Q: The target is a bacterial single-stranded DNA-binding protein: MNNVVLKGRLTKDVELRYTQASEPKAYCMFGLAVNRMKQGECDFINCKAWGKTAEFIGQYFKKGQEILLQGRIEVSTQDTDGVKKTFTNVVAERVEFCGSKGDNQASNTDGSAGFTPTNFDEDDDLPF

The starting design is a 75-residue minibinder: SKRNRRKYLEFLKDQFEQMAYILPDVDPDWLLEYAIDDIRDFAEENGIDDEELEEFIEEMREFAEKVKEEREANQ

Predicted starting complex, target first:
């Protein structure tokens, strides 16, 4: 079993790319800033996505925005000039918004949409 | 924080290296220029001196050269 769930913020806007095969496939590579339990500590995680998942991320998510991601760990090893390099990344399989609804919950006033999500100022929440 | 900024610079270098390896049809010099622009933009936003960036940029240039050499050897 290989399953990872991450909640983090995009470190920059996503650049969508396409493979050069006869049937091009969308992909993107992006970084997530994931806070640790200890305040001020953060991990930066390499992620990639393919196909419709990549297109969805590129269309709807921006730098600093929080994303909920479920995927799998992928490890690649390359022998470069006699030296092995290991690359580890998360392949996103499902992505979801982490609510920005309800900043103006009073303007929504009907209880049927009564979420009160915690919405952070996304640019201010990057750990730089 | 200064620690997180350093970690992110290392992350950007590692991301460039992974892209150069994974994307064999993309010119490594183009990827390098793109990655350098990212690092410079980040440094300007966060008040990082150009001298601090030289270490990362030089290592990235060396990696791009190795990728080009390996591609020539594998033709």
């Amino acid at each position: 079993m290989n399953n990872v769930v991450l909640k983090g913020r995009l470190t920059k806007d996503v650049e969508l790319r396409y493979t050069q095969a006869s049937e091009p496939k969308a992909y993107c590579m992006f970084g997530l800033a994931v806070n640790r339990m200890k305040q001020g500590e953060c991990d930066f995680i390499n992620c990639k996505a393919w196909g419709k998942t990549a297109e969805f991320i590129g269309q709807y998510f921006k730098k600093g925005q929080e994303i909920l991601l479920q995927g799998r760990i992928e490890v690649s090893t390359q022998d470069t000039d006699g030296v092995k390099k290991t690359f580890t990344n998360v392949v996103a399989e499902r992505v979801e918004f982490c609510g920005s609804k309800g900043d103006n919950q009073a303007s929504n006033t009907d209880g049927s949409a009564g979420f009160t999500p915690t919405n952070f100022d996304e640019d201010d929440d990057l750990p730089f | 924080s200064k620690r997180n900024r350093r970690k992110y610079l290392e992350f950007l270098k590692d991301q460039f290296e992974q892209m150069a390896y994974i994307l064999p049809d993309v010119d490594p010099d183009w990827l390098l220029e793109y990655a350098i622009d990212d690092i410079r933009d980040f440094a300007e936003e966060n008040g990082i001196d150009d001298e601090e960036l030289e270490e990362f940029i030089e290592e990235m240039r060396e990696f791009a050269e190795k990728v080009k050499e390996e591609r020539e050897a594998n033709q």

How does it sit on the target?

A: All structures and binding effects described here are computed, not measured. The binder's first helix lies across the target's strands. Binder Y8 and F11 meet target F44, while Q18, M19 and Y21 cover the area around target M29 and F87. The following loop and second helix reach target Y27, R17, E15 and K12, and the third helix touches target T80.

Q: What does Q18N/Y21F do?

A: It is predicted to bind more tightly and becomes the current lead. In the first helix, the shorter N18 keeps the hydrogen bond to target N89 but leaves M29. F21, without the hydroxyl, adds target S76 and T77 to its packing against Q78 and F87. Either change could supply the gain.

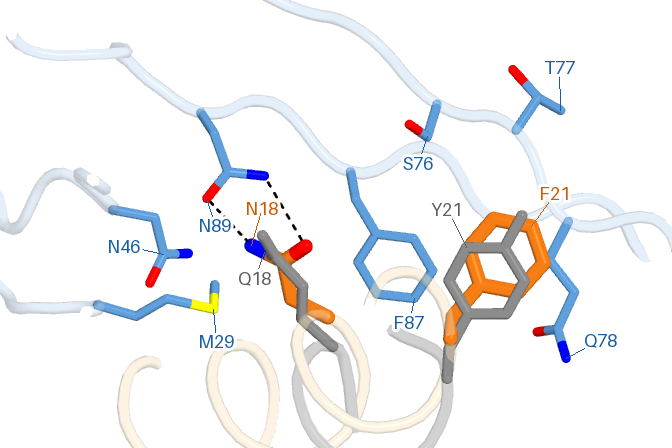
Q18N/Y21F beside target Q78, F87 and N89, with old side chains gray, new ones orange and target residues blue. These views use one predicted model apiece and draw its polar contacts as dashes; some don't hold up in repeat predictions, and the text doesn't count them.

Q: What about M19V/K66T?

A: This pair is predicted to be harmful and is dropped. V19 still meets target M29, but T66 in the third helix only grazes target T80, where lysine packs. The shorter side chains may fill the interface less well.

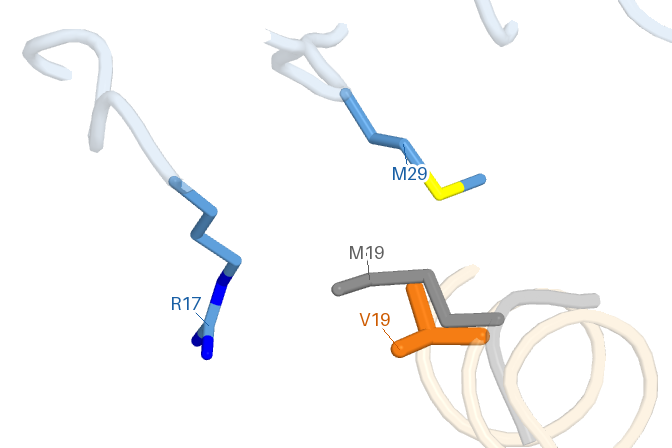
M19V near target R17 and M29.

Q: And I22H/F42I?

A: Tighter binding is predicted, so both changes join the current lead. H22 keeps contact with target M29, trades K48 for F87 and hydrogen-bonds to S76. A polar ring plausibly suits this mixed surface, though its effect is not isolated. In the second helix, I42 gives up most of phenylalanine's contact with target F128.

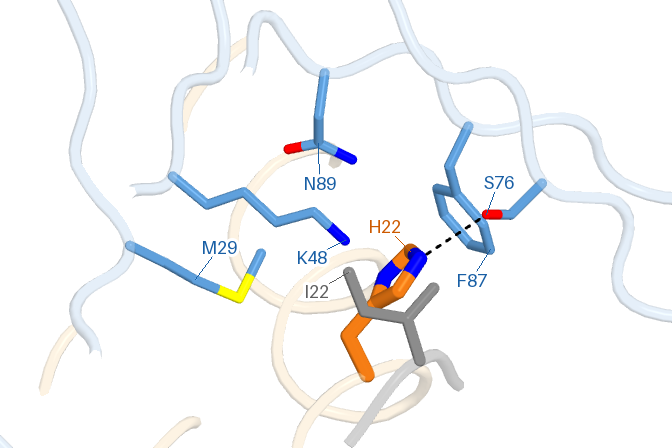
I22H among target M29, K48, S76 and F87.

Q: How does F11I/W30N fare?

A: It is predicted to bind far more weakly. In the current lead, F11 rests against target G31, F44, I45 and N46, and W30 against target E15 and R17. The variant cannot be placed reliably, so blaming the loss of these broad aromatic surfaces is an inference.

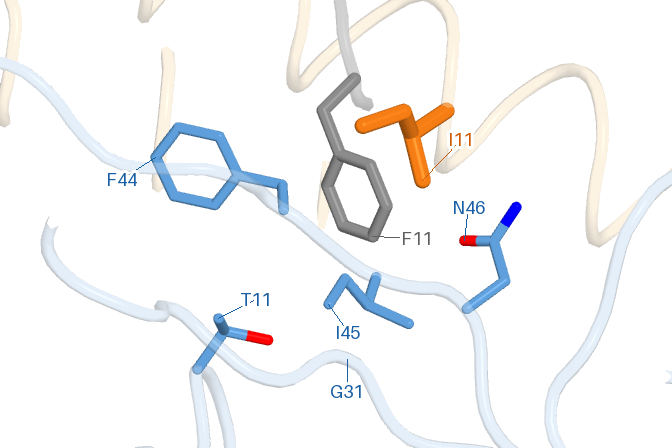
F11I near target G31, F44 and N46.

Q: What if the pair is F11I/D25S?

A: That is also predicted to be very harmful, with no dependable binding arrangement. Loop residue D25 normally touches target Q20. Since both variants share F11I, suspicion falls on replacing a flat ring with a shorter, branched side chain.

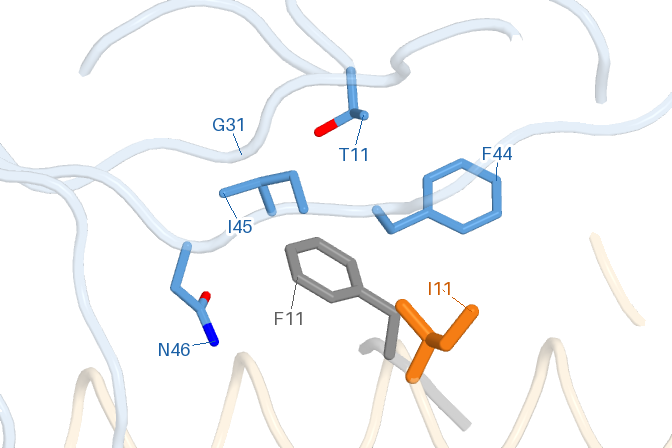
F11I laid onto the earlier design's pose, by target F44, I45 and N46.

Q: What happens with N18Q/L23Y?

A: Much weaker binding is predicted. Q18 retains the hydrogen bond to target N89, but Y23 leaves leucine's site on target Y27 and M29 for K48 and W50. Binder E17 and F21 also lose their packing on target F87. The larger side chains may shift this end of the helix.

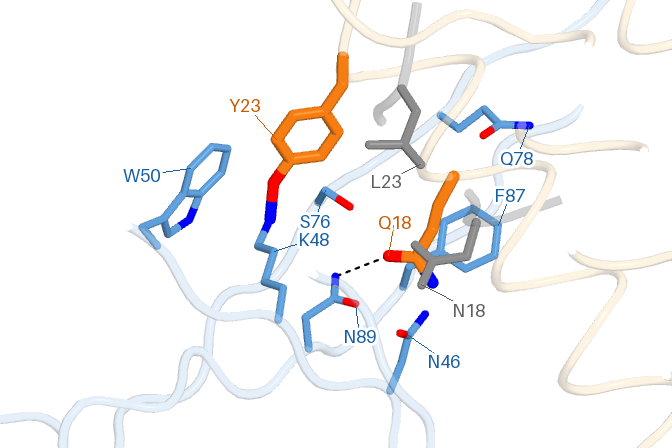
N18Q/L23Y with target K48, W50, F87 and N89.

Q: And R5D/L23I?

A: The variant is predicted to bind more weakly. Near the start of the first helix, D5 loses arginine's contact with target F128. I23 keeps leucine's partners, target Y27 and M29, so the contacts reveal no cost there, although its different branching could matter.

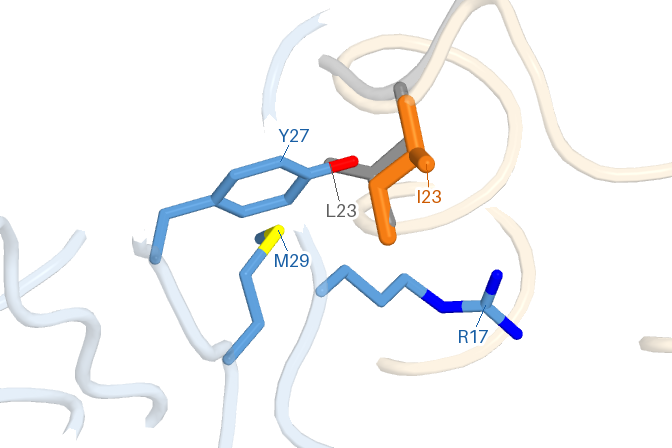
L23I beside target Y27 and M29.

Q: How about Q15M/L23I?

A: It is predicted to be strongly harmful. M15 packs against target F30 and N46, which glutamine only brushes, and I23 again keeps its partners. However, binder H22 loses target M29, and binder Y34 loses target D13 and E15. New packing in one place may unsettle the fit elsewhere.

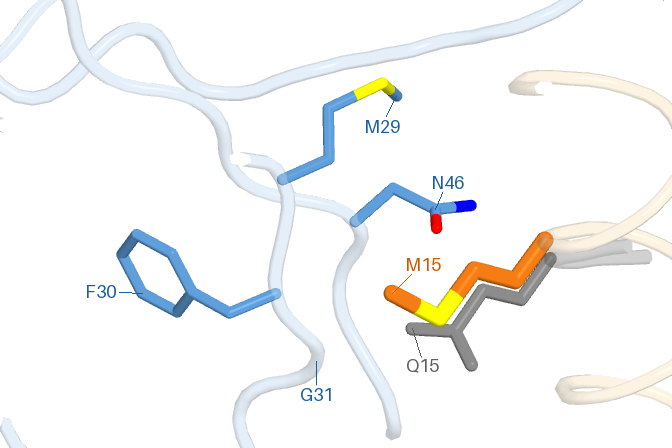
Q15M near target F30, G31 and N46.

Q: What does Y8K/Q15R give?

A: Binding is predicted to be far weaker, and no trustworthy pose emerges. The variant removes the Y8 ring that lies against target T11, F44 and F128, and adds positive charges in the vicinity of target K12. Lost packing and repulsion are both plausible causes.

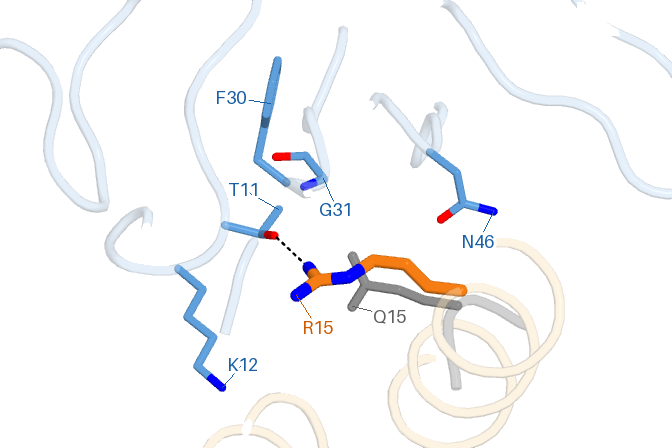
Q15R near target K12, F30 and N46.

Q: And F11W/H22V?

A: These changes are predicted to be very harmful. W11 gains a hydrogen bond to the backbone of target F44 but loses I45. V22 keeps target M29 while giving up F87 and the hydrogen bond to S76. Tryptophan may be too bulky, valine may lack histidine's reach and polarity, or both.

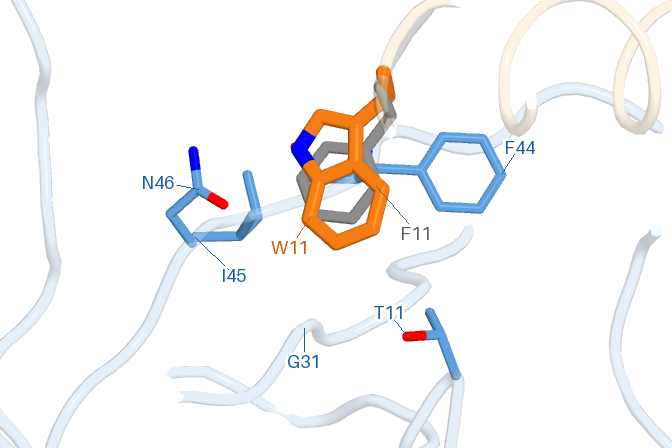
F11W against target G31, F44 and N46.

Q: What comes of N18I/D38N?

A: It is predicted to bind much more weakly, with its placement uncertain. Isoleucine cannot make N18's side-chain hydrogen bond to target N89, and neutral asparagine cannot replace the salt bridge from second-helix D38 to target K12. Either loss might be responsible.

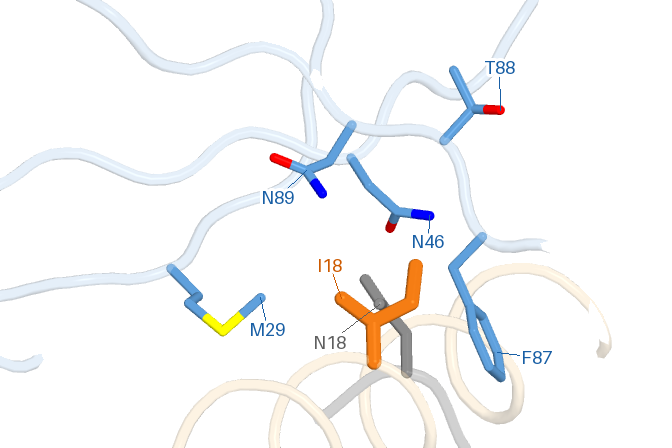
N18I beside target F87 and N89.

Q: How does F21Y/Y34F compare?

A: It is predicted to be highly harmful. Y21 keeps the packing on target Q78 and F87. F34 loses tyrosine's contacts with target K12, D13 and E15, and binder W30 and D38 lose packing nearby. The second helix may sit less well, but the added hydroxyl at position 21 could also contribute.

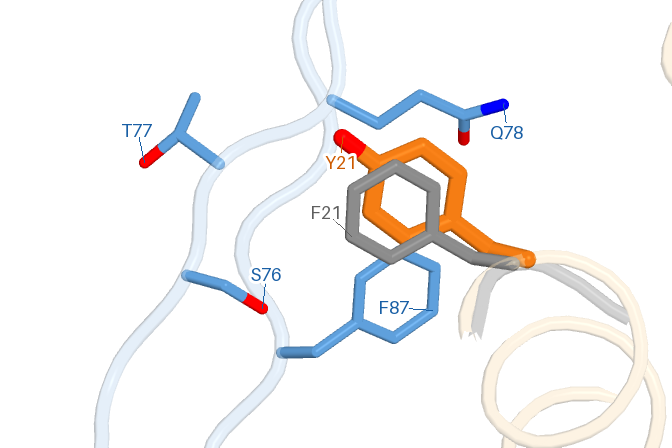
F21Y near target Q78 and F87.

Q: What about Y8K/Q15N?

A: Far weaker binding is predicted, again without a reliable pose. This time binder position 15 stays neutral and merely shortens. That points toward the shared Y8K, whose flexible, charged chain is probably a poor substitute for a ring beside target F44 and F128.

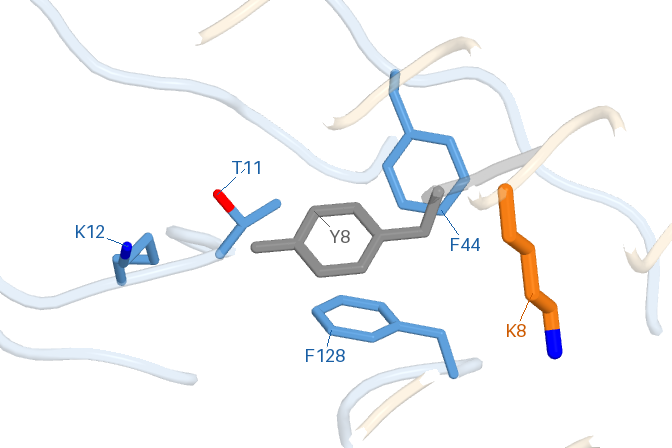
Y8K laid onto the earlier design's pose, near target T11, F44 and F128.

Q: And N4L/Y34D?

A: This variant is predicted to be helpful and becomes the current lead. L4 exchanges asparagine's hydrogen bonds to the target backbone for nonpolar packing on target C42, F44 and P127. Binder Y8 also reaches target P127, and binder Q15 hydrogen-bonds to target K12. D34 loses tyrosine's contacts and sits near the like-charged target E15. The new packing may outweigh that apparent cost, though neither change is tested alone. Tyrosine at 34 is evidently dispensable in this setting.

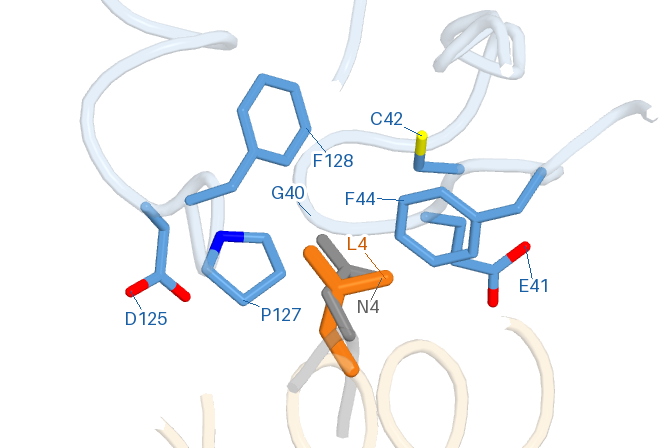
N4L among target C42, F44 and P127.

Q: What does S1I/D25K do?

A: It is predicted to bind much more weakly. I1 loses serine's faint contact with target D125, while K25 still touches target Q20. Binder Y8 loses target P127, and target K12 swaps its bond with binder Q15 for a salt bridge with binder D34. These shifts do not clearly explain so large an effect.

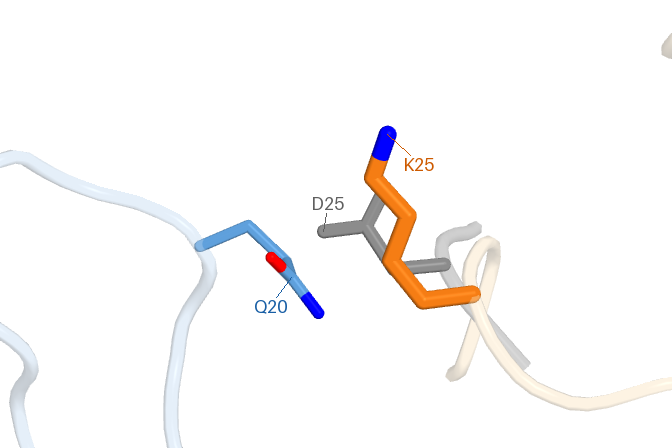
D25K beside target Q20.

Q: How about R5E/E70K?

A: The pair is predicted to be harmless but offers no gain, so the current lead stays. E5 packs against target P127, which arginine only skims. In the third helix, K70 hydrogen-bonds to the backbone of target D79 in place of T80. Both sites seem to accommodate reversed charges, at least together.

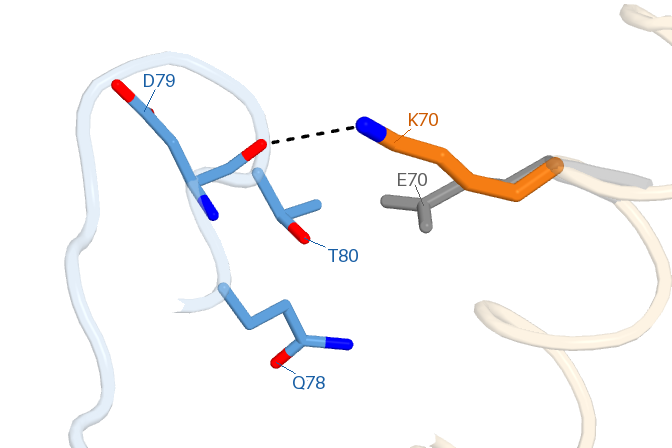
E70K near target D79 and T80.

Q: And D14A/L23F?

A: It is predicted to be very harmful. A14 loses aspartate's hydrogen bond to target N46. F23 keeps target Y27 and M29 and adds W50, but neighbouring binder H22 comes off target M29. The missing bond or crowding by the ring could account for this.

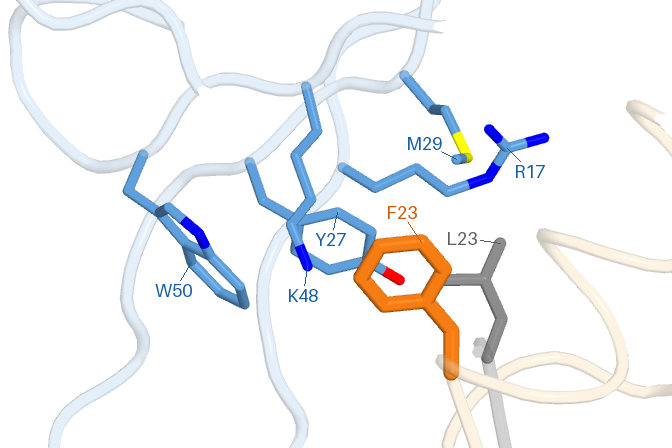
L23F with target Y27, M29 and W50.

Q: Which design is best overall?

A: The one carrying N4L/Q18N/Y21F/I22H/Y34D/F42I, which has a confidently modelled interface and is predicted to bind far more tightly than the start. Its sequence is: SKRLRRKYLEFLKDQFENMAFHLPDVDPDWLLEDAIDDIRDIAEENGIDDEELEEFIEEMREFAEKVKEEREANQ

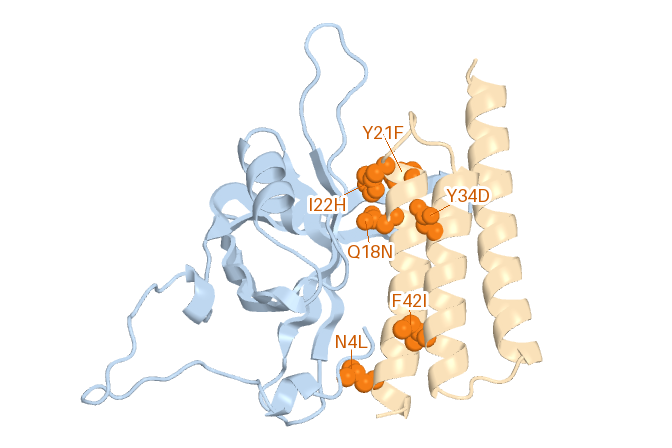
The whole final complex, with the target pale blue, the binder pale orange and side chains that differ from the start as orange spheres.

Q: What does this target want from a binder?

A: The predictions favor a first helix that covers two largely nonpolar patches, though paired changes leave individual contributions uncertain. Around target F44, they favor binder leucine at 4, tyrosine at 8 and phenylalanine at 11. Around target Y27, M29 and F87, they favor binder methionine at 19, phenylalanine at 21 and leucine in the loop at 23.

Compact polar side chains supply hydrogen bonds: binder D14 to target N46, N18 to target N89 and H22 to target S76. Salt bridges flank these, joining binder K7, E17 and D38 to target D43, K85 and K12, respectively.

The predictions disfavor variants that put lysine at binder position 8, shrink or enlarge F11, replace Q15 or L23, or strip out those hydrogen-bonding groups. A new local contact is no sign of progress by itself, especially when neighbouring residues lose their hold on target M29 or F87.